The nanobody covered a mostly helical and looped surface of 3-dehydroquinate dehydratase, where tyrosine, tryptophan and histidine rings lay among positively charged arginines.

Target sequence: MARVFVLNGVNLGALGTRRPEVYGTLTLGDIERRLRERFPKVGFEFRQTDYEGEMVGFVHEARESDGIVINPGAWTHYSYALHDALEAVEGVPKVEVHLSNVHAREPWRRHSVISPAVEAVVAGMGPYGYEVAVGYVLGRSEARRGDPPEVNP

Starting nanobody: QVQLQESGGGLVQAGGSLRLSCTTSGFTSSIAVVSWFRQAPGEEREFVGAISLRSGSTFYADSVKGRFTISRDNAKNTFYLQMNSLKTEDTAVYYCAALDPFSGDDGGKDYWGQGTQVTVSS

Co-folded model of the target and the binder:
């Protein structure tokens, strides 16, 4: 059973109540449900925290996992602690996810201190971006182990 | 209300030094970082450097590493950008900004000063 950490950073716990005119009523629970339905054979570790030190701990715990999917929230722009933690985890596929397309906004919202520590970035696909990221890390993990490709999308 | 005010800009010859100030007020405990950005005419605003309010750690764009230094004076609610070995390509309007990761959209909310002009002549 593949074990995938899905990590959500600062203020993402308020998803579903903040800015409903922009994000609607989508919650992290909704994203979790979609991932379990699409990938029923994956052992998911869903974690959210507003504290950088706690997130660093989750990243270290994930060093024995098959993949890390992380939405850092605003930590994207300034958390070198998180960058260093992600960089220190070797041999685990890592994907950064954003609900909105941060690269279509003002130039300063395109600056990510996290992206050099991961192998891929998915932005602007809403909750589907998590599904894409999970599918990617599973494919990377299977190829690394030499397993036949998963044919159930 | 969160306010930032830059000062200290001006004209300086290449190779010279200048210190910018960013005086702040109304910061809440959720403000996590103060950053410096710059914008040259006809260009997009670009990141210069930042200081974490929690750790005091500083970070810089590659183009300014070793030449620029960010520091903080908590007693005066002021952040500084010390710019040394200035080059003509450093000519820009310099802005300070504060980021609240708990406000705004998923990237947080930025609060900006109005900017101060730095002109580096050859």
């Amino acid at each position: 059973m593949a074990r995938v950490f899905v990590l959500n950073g600062v203020n993402l716990g308020a998803l579903g109540t903040r800015r409903p005119e922009v994000y609607g009523t989508l919650t992290l629970g909704d994203i979790e449900r979609r991932l379990r339905e699409r990938f029923p054979k994956v052992g998911f570790e869903f974690r959210q925290t507003d504290y950088e030190g706690e997130m660093v701990g989750f990243v270290h715990e994930a060093r024995e996992s098959d993949g890390i999917v992380i939405n850092p929230g605003a930590w994207t722009h300034y958390s070198y602690a998180l960058h260093d933690a992600l960089e220190a985890v070797e041999g685990v596929p890592k994907v950064e996810v954003h609900l909105s397309n941060v690269h279509a906004r003002e130039p300063w919202r395109r600056h990510s201190v996290i992206s050099p520590a991961v192998e891929a970035v998915v932005a602007g696909m809403g909750p589907y971006g998590y599904e894409v990221a999970v599918g990617y890390v599973l494919g990377r993990s299977e190829a690394r182990r030499g397993d036949p490709p998963e044919v159930n999308p | 209300q969160v306010q930032l005010q830059e000062s200290g800009g001006g004209l300086v010859q290449a190779g010279g030094s200048l210190r910018l100030s960013c005086t702040t007020s109304g910061f809440t405990s959720s403000i996590a970082v103060v950053s410096w950005f710059r914008q040259a005419p006809g260009e997009e605003r670009e990141f210069v450097g930042a200081i974490s309010l929690r750790s005091g750690s500083t970070f810089y764009a590659d183009s300014v590493k070793g030449r620029f230094t960010i520091s903080r004076d908590n007693a005066k609610n002021t952040f500084y950008l010390q710019m040394n070995s200035l080059k003509t390509e450093d000519t820009a309007v310099y802005y300070c900004a504060a980021l609240d990761p708990f406000s705004g959209d998923d990237g947080g909310k930025d609060y900006w000063g109005q900017g101060t002009q730095v002109t580096v002549s050859s």

Every structure and outcome described here was computed, and none was measured. Residues are numbered sequentially along each chain, without an antibody numbering scheme. Each variant was made from the best design so far, called the baseline, and compared with it.

The first variant carried K109L in CDR3, replacing a lysine that only grazed target R109. Predicted affinity decreased, and no reliable pose emerged. So faint a contact did not explain the loss, and the lysine stayed.

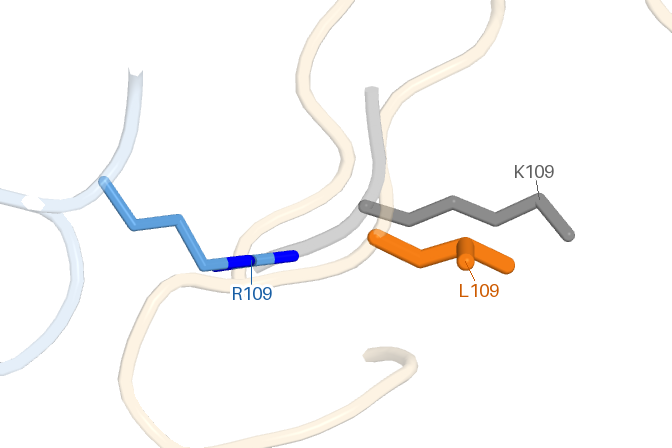
K109L is shown beside target R109, with the old side chain gray, the new one orange and the target blue. Here and below, any dashes link polar atoms that lie close in one sampled model; the discussion ignores those that don't recur across predictions.

P101A replaced a CDR3 proline that rested against target V10 and Y78. The change was predicted to impair binding and left the pose uncertain. Proline may have both stiffened the loop and supplied a nonpolar surface that alanine could not match.

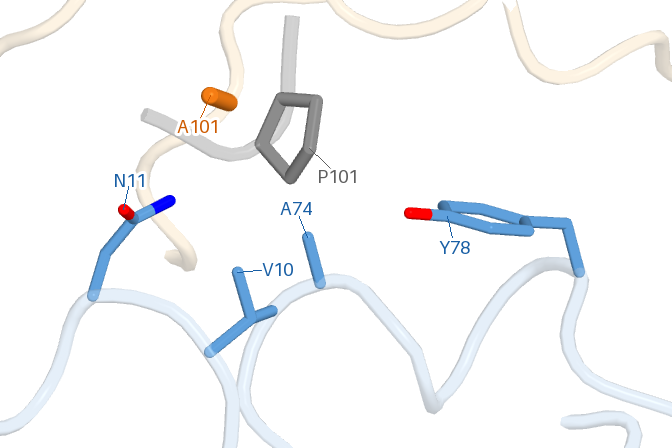
P101A appears with target V10, N11, A74 and Y78.

S52L altered a CDR2 serine with no steady partner, while G107M altered a CDR3 glycine that brushed target A74, H77 and R109. This variant was far superior by the score and became the baseline. L52 now leaned on target Y78, and M107 nestled among target G73, T76, H77, H98, V102 and R109, with a backbone hydrogen bond to that arginine. Filling space with nonpolar side chains probably outweighed the loss of a salt bridge at binder D105 and backbone hydrogen bonds at D106, though neither change could be credited alone.

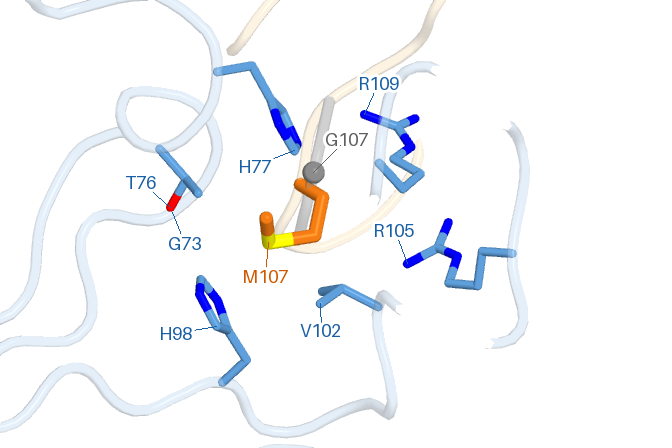
G107M is shown among target G73, T76, H77, H98, V102 and R109.

A98L, F102D and D110E came together in CDR3. A98 had skimmed target W108, F102 had covered target V10, N11 and D50, and D110 had met target W108 and formed a salt bridge with R109. Predicted affinity decreased sharply, with no dependable pose. One plausible cause was exchanging an aromatic ring for a negative charge beside target D50.

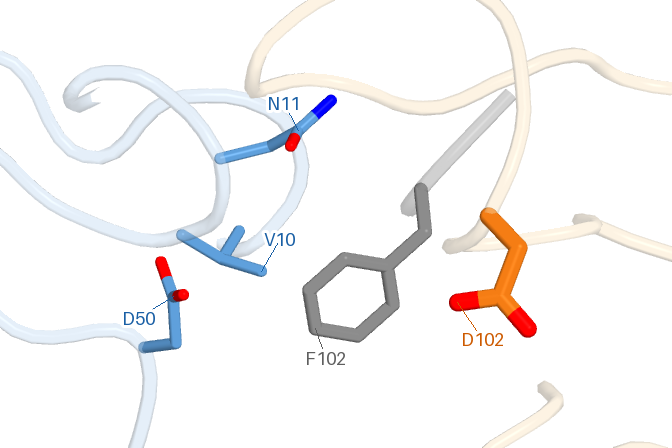
F102D is laid onto the baseline pose near target V10, N11 and D50.

L99H changed a CDR3 leucine lying against target H77, Y78 and W108. With it came D106G, at an aspartate in light contact with target residues including L12, G73, A74 and S100. The variant was expected to be a much weaker binder and could not be placed reliably. Histidine may have been too polar for the aromatic patch, or glycine may have loosened the loop.

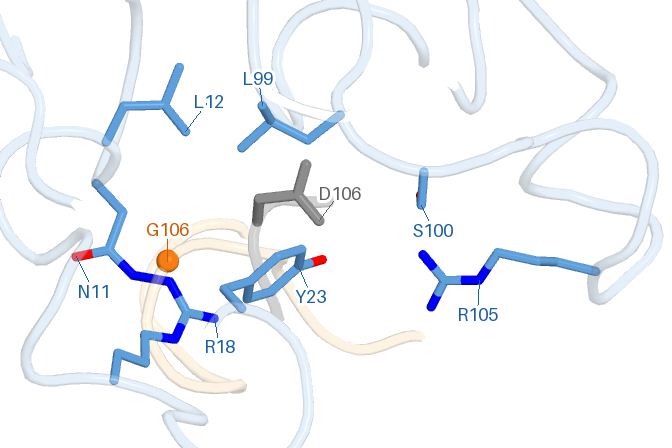
D106G is overlaid on the baseline pose near target L12, R18, S100 and R105.

The next variant combined A97H, L99W and S103Y in CDR3. A97 had touched target W108, L99 had met target H77, Y78 and W108, and S103 had just reached target R18. The combination was predicted to impair binding severely, and its pose was unresolved. All three side chains grew, so crowding was a reasonable suspect.

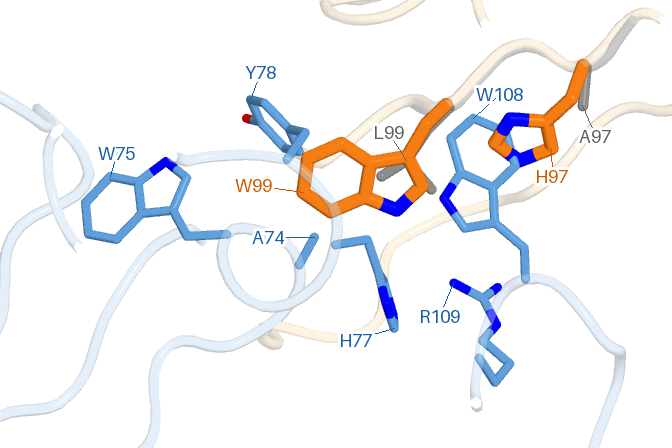
L99W and A97H are laid onto the baseline pose by target H77, Y78 and W108.

A32F and S35I in CDR1 were joined by L99I. A32 had contacted target Y78, S35 target W108, and L99 both of those rings and target H77. Predicted affinity increased, and all three changes entered the baseline. F32 remained on target Y78, I35 grazed target H77, and I99 kept target H77 and W108, while binder D110 gained a hydrogen bond to that tryptophan. A better fit around these rings seemed likely, but the individual contributions were not separated.

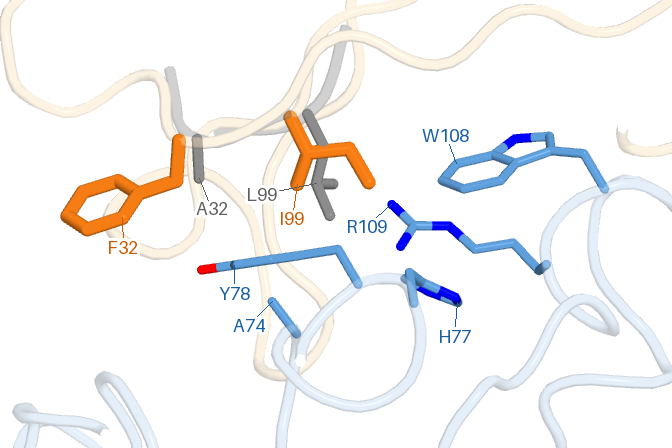
L99I and A32F appear with target H77, Y78 and W108.

I35A shortened the isoleucine at the edge of target H77, and G104N replaced a CDR3 glycine whose backbone hydrogen-bonded to target R18. The pair was far inferior by the score and gave no trustworthy pose. The loop may have needed the backbone freedom of glycine, or alanine may have left a gap.

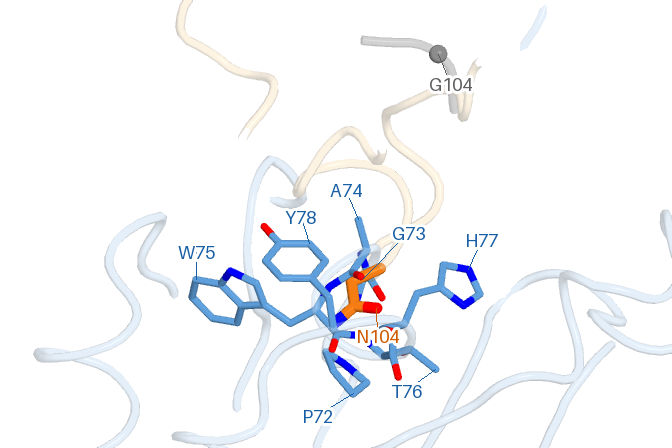
G104N is overlaid on the baseline pose with target P72 through Y78.

D106L replaced the CDR3 aspartate that lightly touched target L12, G73, A74, L99 and S100. Predicted affinity decreased greatly. The leucine settled against target Y23, but the binder shifted, separating its V33 from target Y78 and its F37 from target W108, and breaking the salt bridge from its E44 to target R110. The new local contact apparently came at the expense of the wider interface.

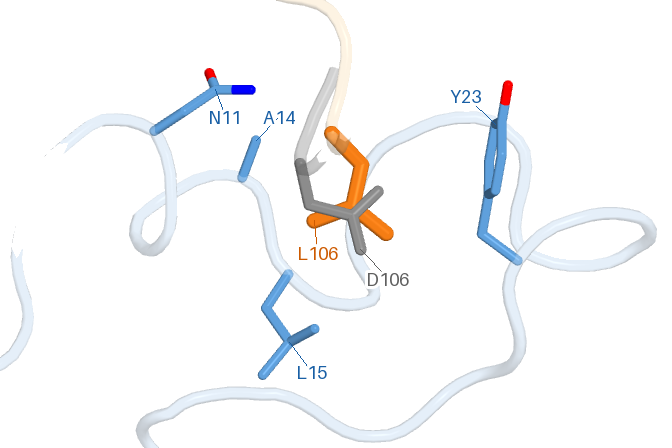
D106L is shown near target N11, A14, L15 and Y23, with the old binder laid onto the new pose.

D106S put a small polar residue in place of the same lightly engaged aspartate. A much weaker binder was expected, and the pose was uncertain. Since neither serine nor leucine could stand in, the aspartate's charge or shape probably mattered more than its sparse contacts suggested.

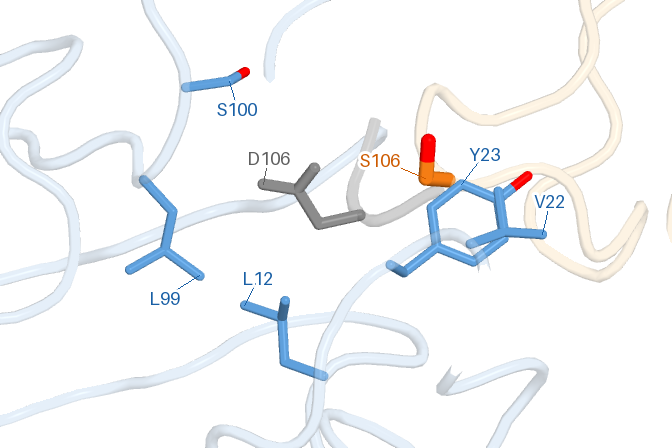
D106S is laid onto the baseline pose near target L12, Y23, L99 and S100.

F102L exchanged the ring lying across target V10, N11 and D50 for a branched side chain. It was predicted to impair binding greatly, and no convincing pose was found. Being nonpolar was apparently insufficient at a site that may favor a broad, flat face.

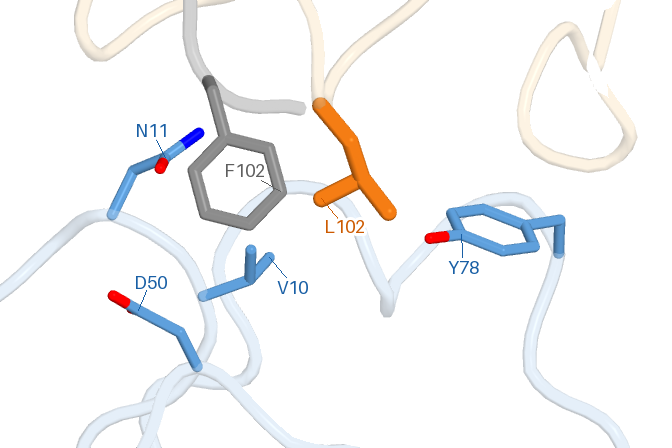
F102L appears with target V10, N11 and D50.

F102T replaced that same ring, while G108A changed a CDR3 glycine whose backbone hydrogen-bonded to target R109. By the score this variant was far inferior, and its placement was unclear. Threonine probably covered too little surface, and the added methyl group at 108 may have strained the loop.

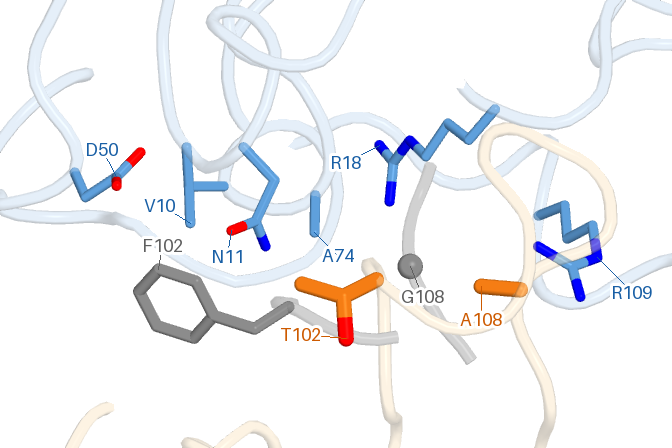
F102T and G108A are shown with target V10, N11, D50 and R109.

I35L, P101N and D106E were tried together. I35 had brushed target H77, P101 had rested on target V10 and Y78, and D106 had skirted the patch around target A74 and S100. Predicted affinity decreased steeply, without a reliable pose. This agreed with earlier losses at binder positions 101 and 106, but could not show whether glutamate alone would be tolerated.

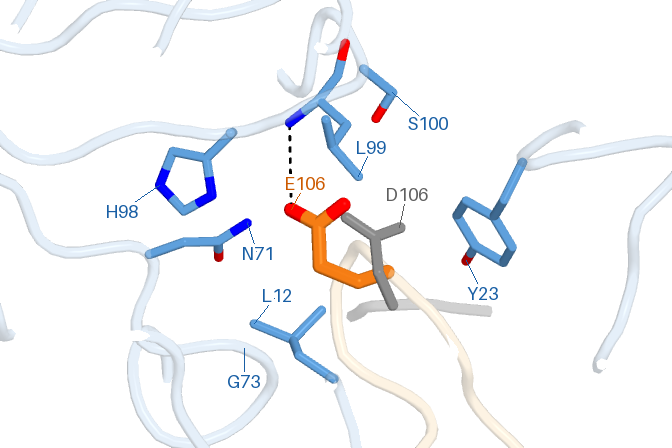
D106E appears among target L12, Y23, G73, L99 and S100.

F32A and V33A trimmed CDR1 residues that both touched target Y78, and F102Y added a hydroxyl to the ring over target V10, N11 and D50. The result was expected to be a far weaker binder. Both alanines still reached target Y78. Y102 hydrogen-bonded to the backbone of target D50 and, through its own backbone, to target R18, but no longer lay against N11. Binder I99 also lost target H77. The new hydrogen bonds seemingly failed to compensate for poorer packing.

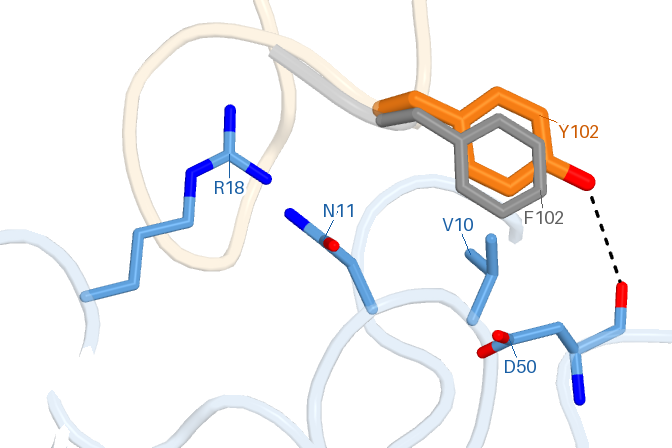
F102Y is shown with target V10, N11, R18 and D50.

L52A cut back the leucine on target Y78, and M107G removed the side chain lodged among target G73, T76, H77 and H98. Together they were predicted to impair binding heavily, leaving no dependable pose. This mirrored the gain when both positions were enlarged, again suggesting that bulk mattered at one or both.

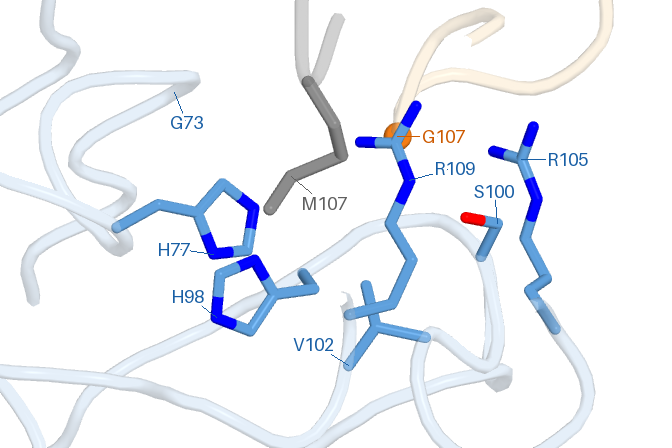
M107G appears among target G73, H77, H98, V102 and R109.

F102W placed a larger ring where phenylalanine met target V10, N11 and D50. The variant was far inferior by the score and could not be positioned with confidence. With leucine also disfavored, the site seemed to select for size and shape close to those of phenylalanine.

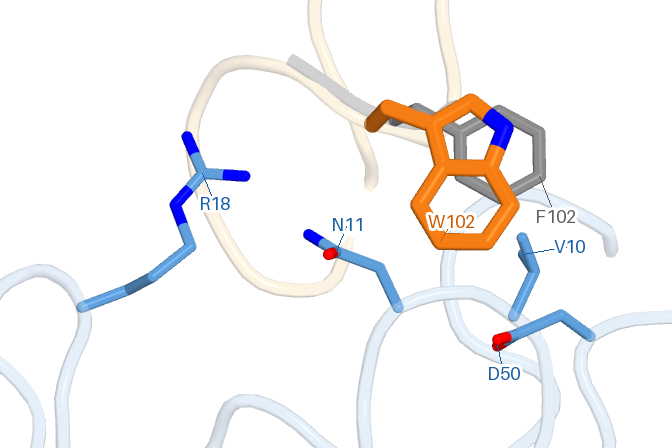
F102W is shown beside target V10, N11, R18 and D50.

F32A, on its own, removed the CDR1 ring that lay against target Y78. Predicted affinity increased, making this the baseline. Alanine kept the contact, while binder G104 moved its backbone hydrogen bond from target R18 to Y23, and binder D105 left that tyrosine. The ring was apparently needless bulk. By inference, the earlier gain with A32F came from S35I, L99I or both, and the earlier loss with F32A from V33A, F102Y or both.

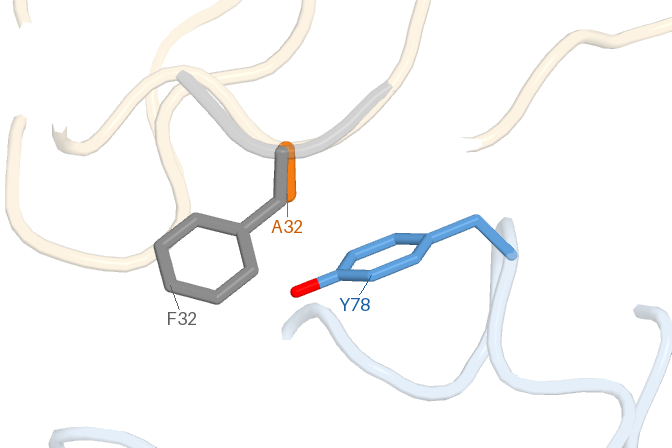
F32A appears next to target Y78.

G104R replaced the glycine whose backbone now hydrogen-bonded to target Y23. It was predicted to impair binding and was not kept. The arginine lay against target R19, bringing positive charges together. That repulsion, or the loss of glycine's flexibility, may have outweighed new hydrogen bonds from binder S103 to target N11 and from binder D106 to target Y23.

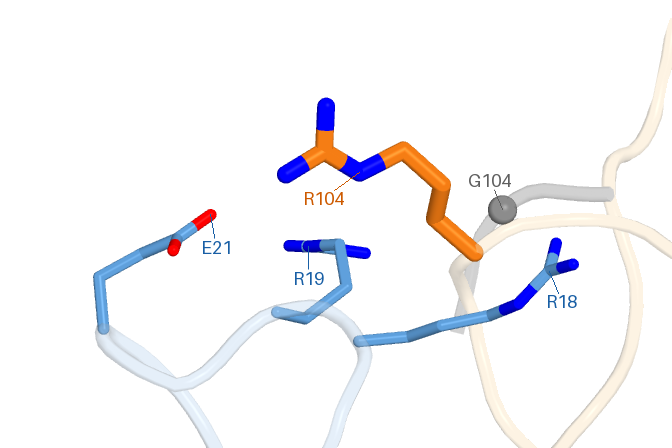
G104R is shown with target R18, R19 and E21.

The best design overall carried S35I, S52L, L99I and G107M, with position 32 back at its original alanine. It had a confidently modelled interface and was expected to be a much stronger binder than the starting nanobody.

Final nanobody: QVQLQESGGGLVQAGGSLRLSCTTSGFTSSIAVVIWFRQAPGEEREFVGAILLRSGSTFYADSVKGRFTISRDNAKNTFYLQMNSLKTEDTAVYYCAAIDPFSGDDMGKDYWGQGTQVTVSS

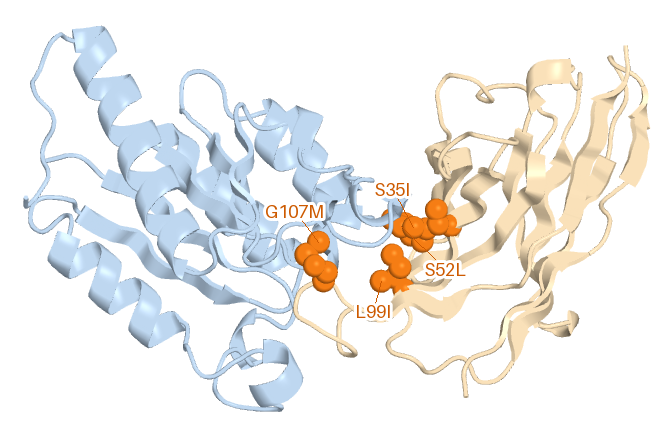
The final complex is shown with the target pale blue, the binder pale orange and the side chains that differ from the start as orange spheres.

Against this target, the predictions favored well-fitted nonpolar side chains, chiefly in CDR3. The largest gain paired methionine at 107, tucked among target G73, T76, H77, H98 and V102, with leucine at 52 on target Y78. Isoleucines at 35 and 99 were favored as a pair, the latter lying against target H77 and W108. Proline at 101 and phenylalanine at 102 suited the surface around target V10, while alanine sufficed at 32.

Around this core, the favored design kept aspartates at 105 and 110 opposite target R105 and R109, another at 106, and glycines at 104 and 108 for backbone hydrogen bonds. Its framework set F37 and W112 against target W108, and E44 against target R110. The predictions argued against replacing binder P101, F102, D106 or K109, shrinking 52 and 107 together, placing a bulky ring at 32, or bringing a positive charge near target R19.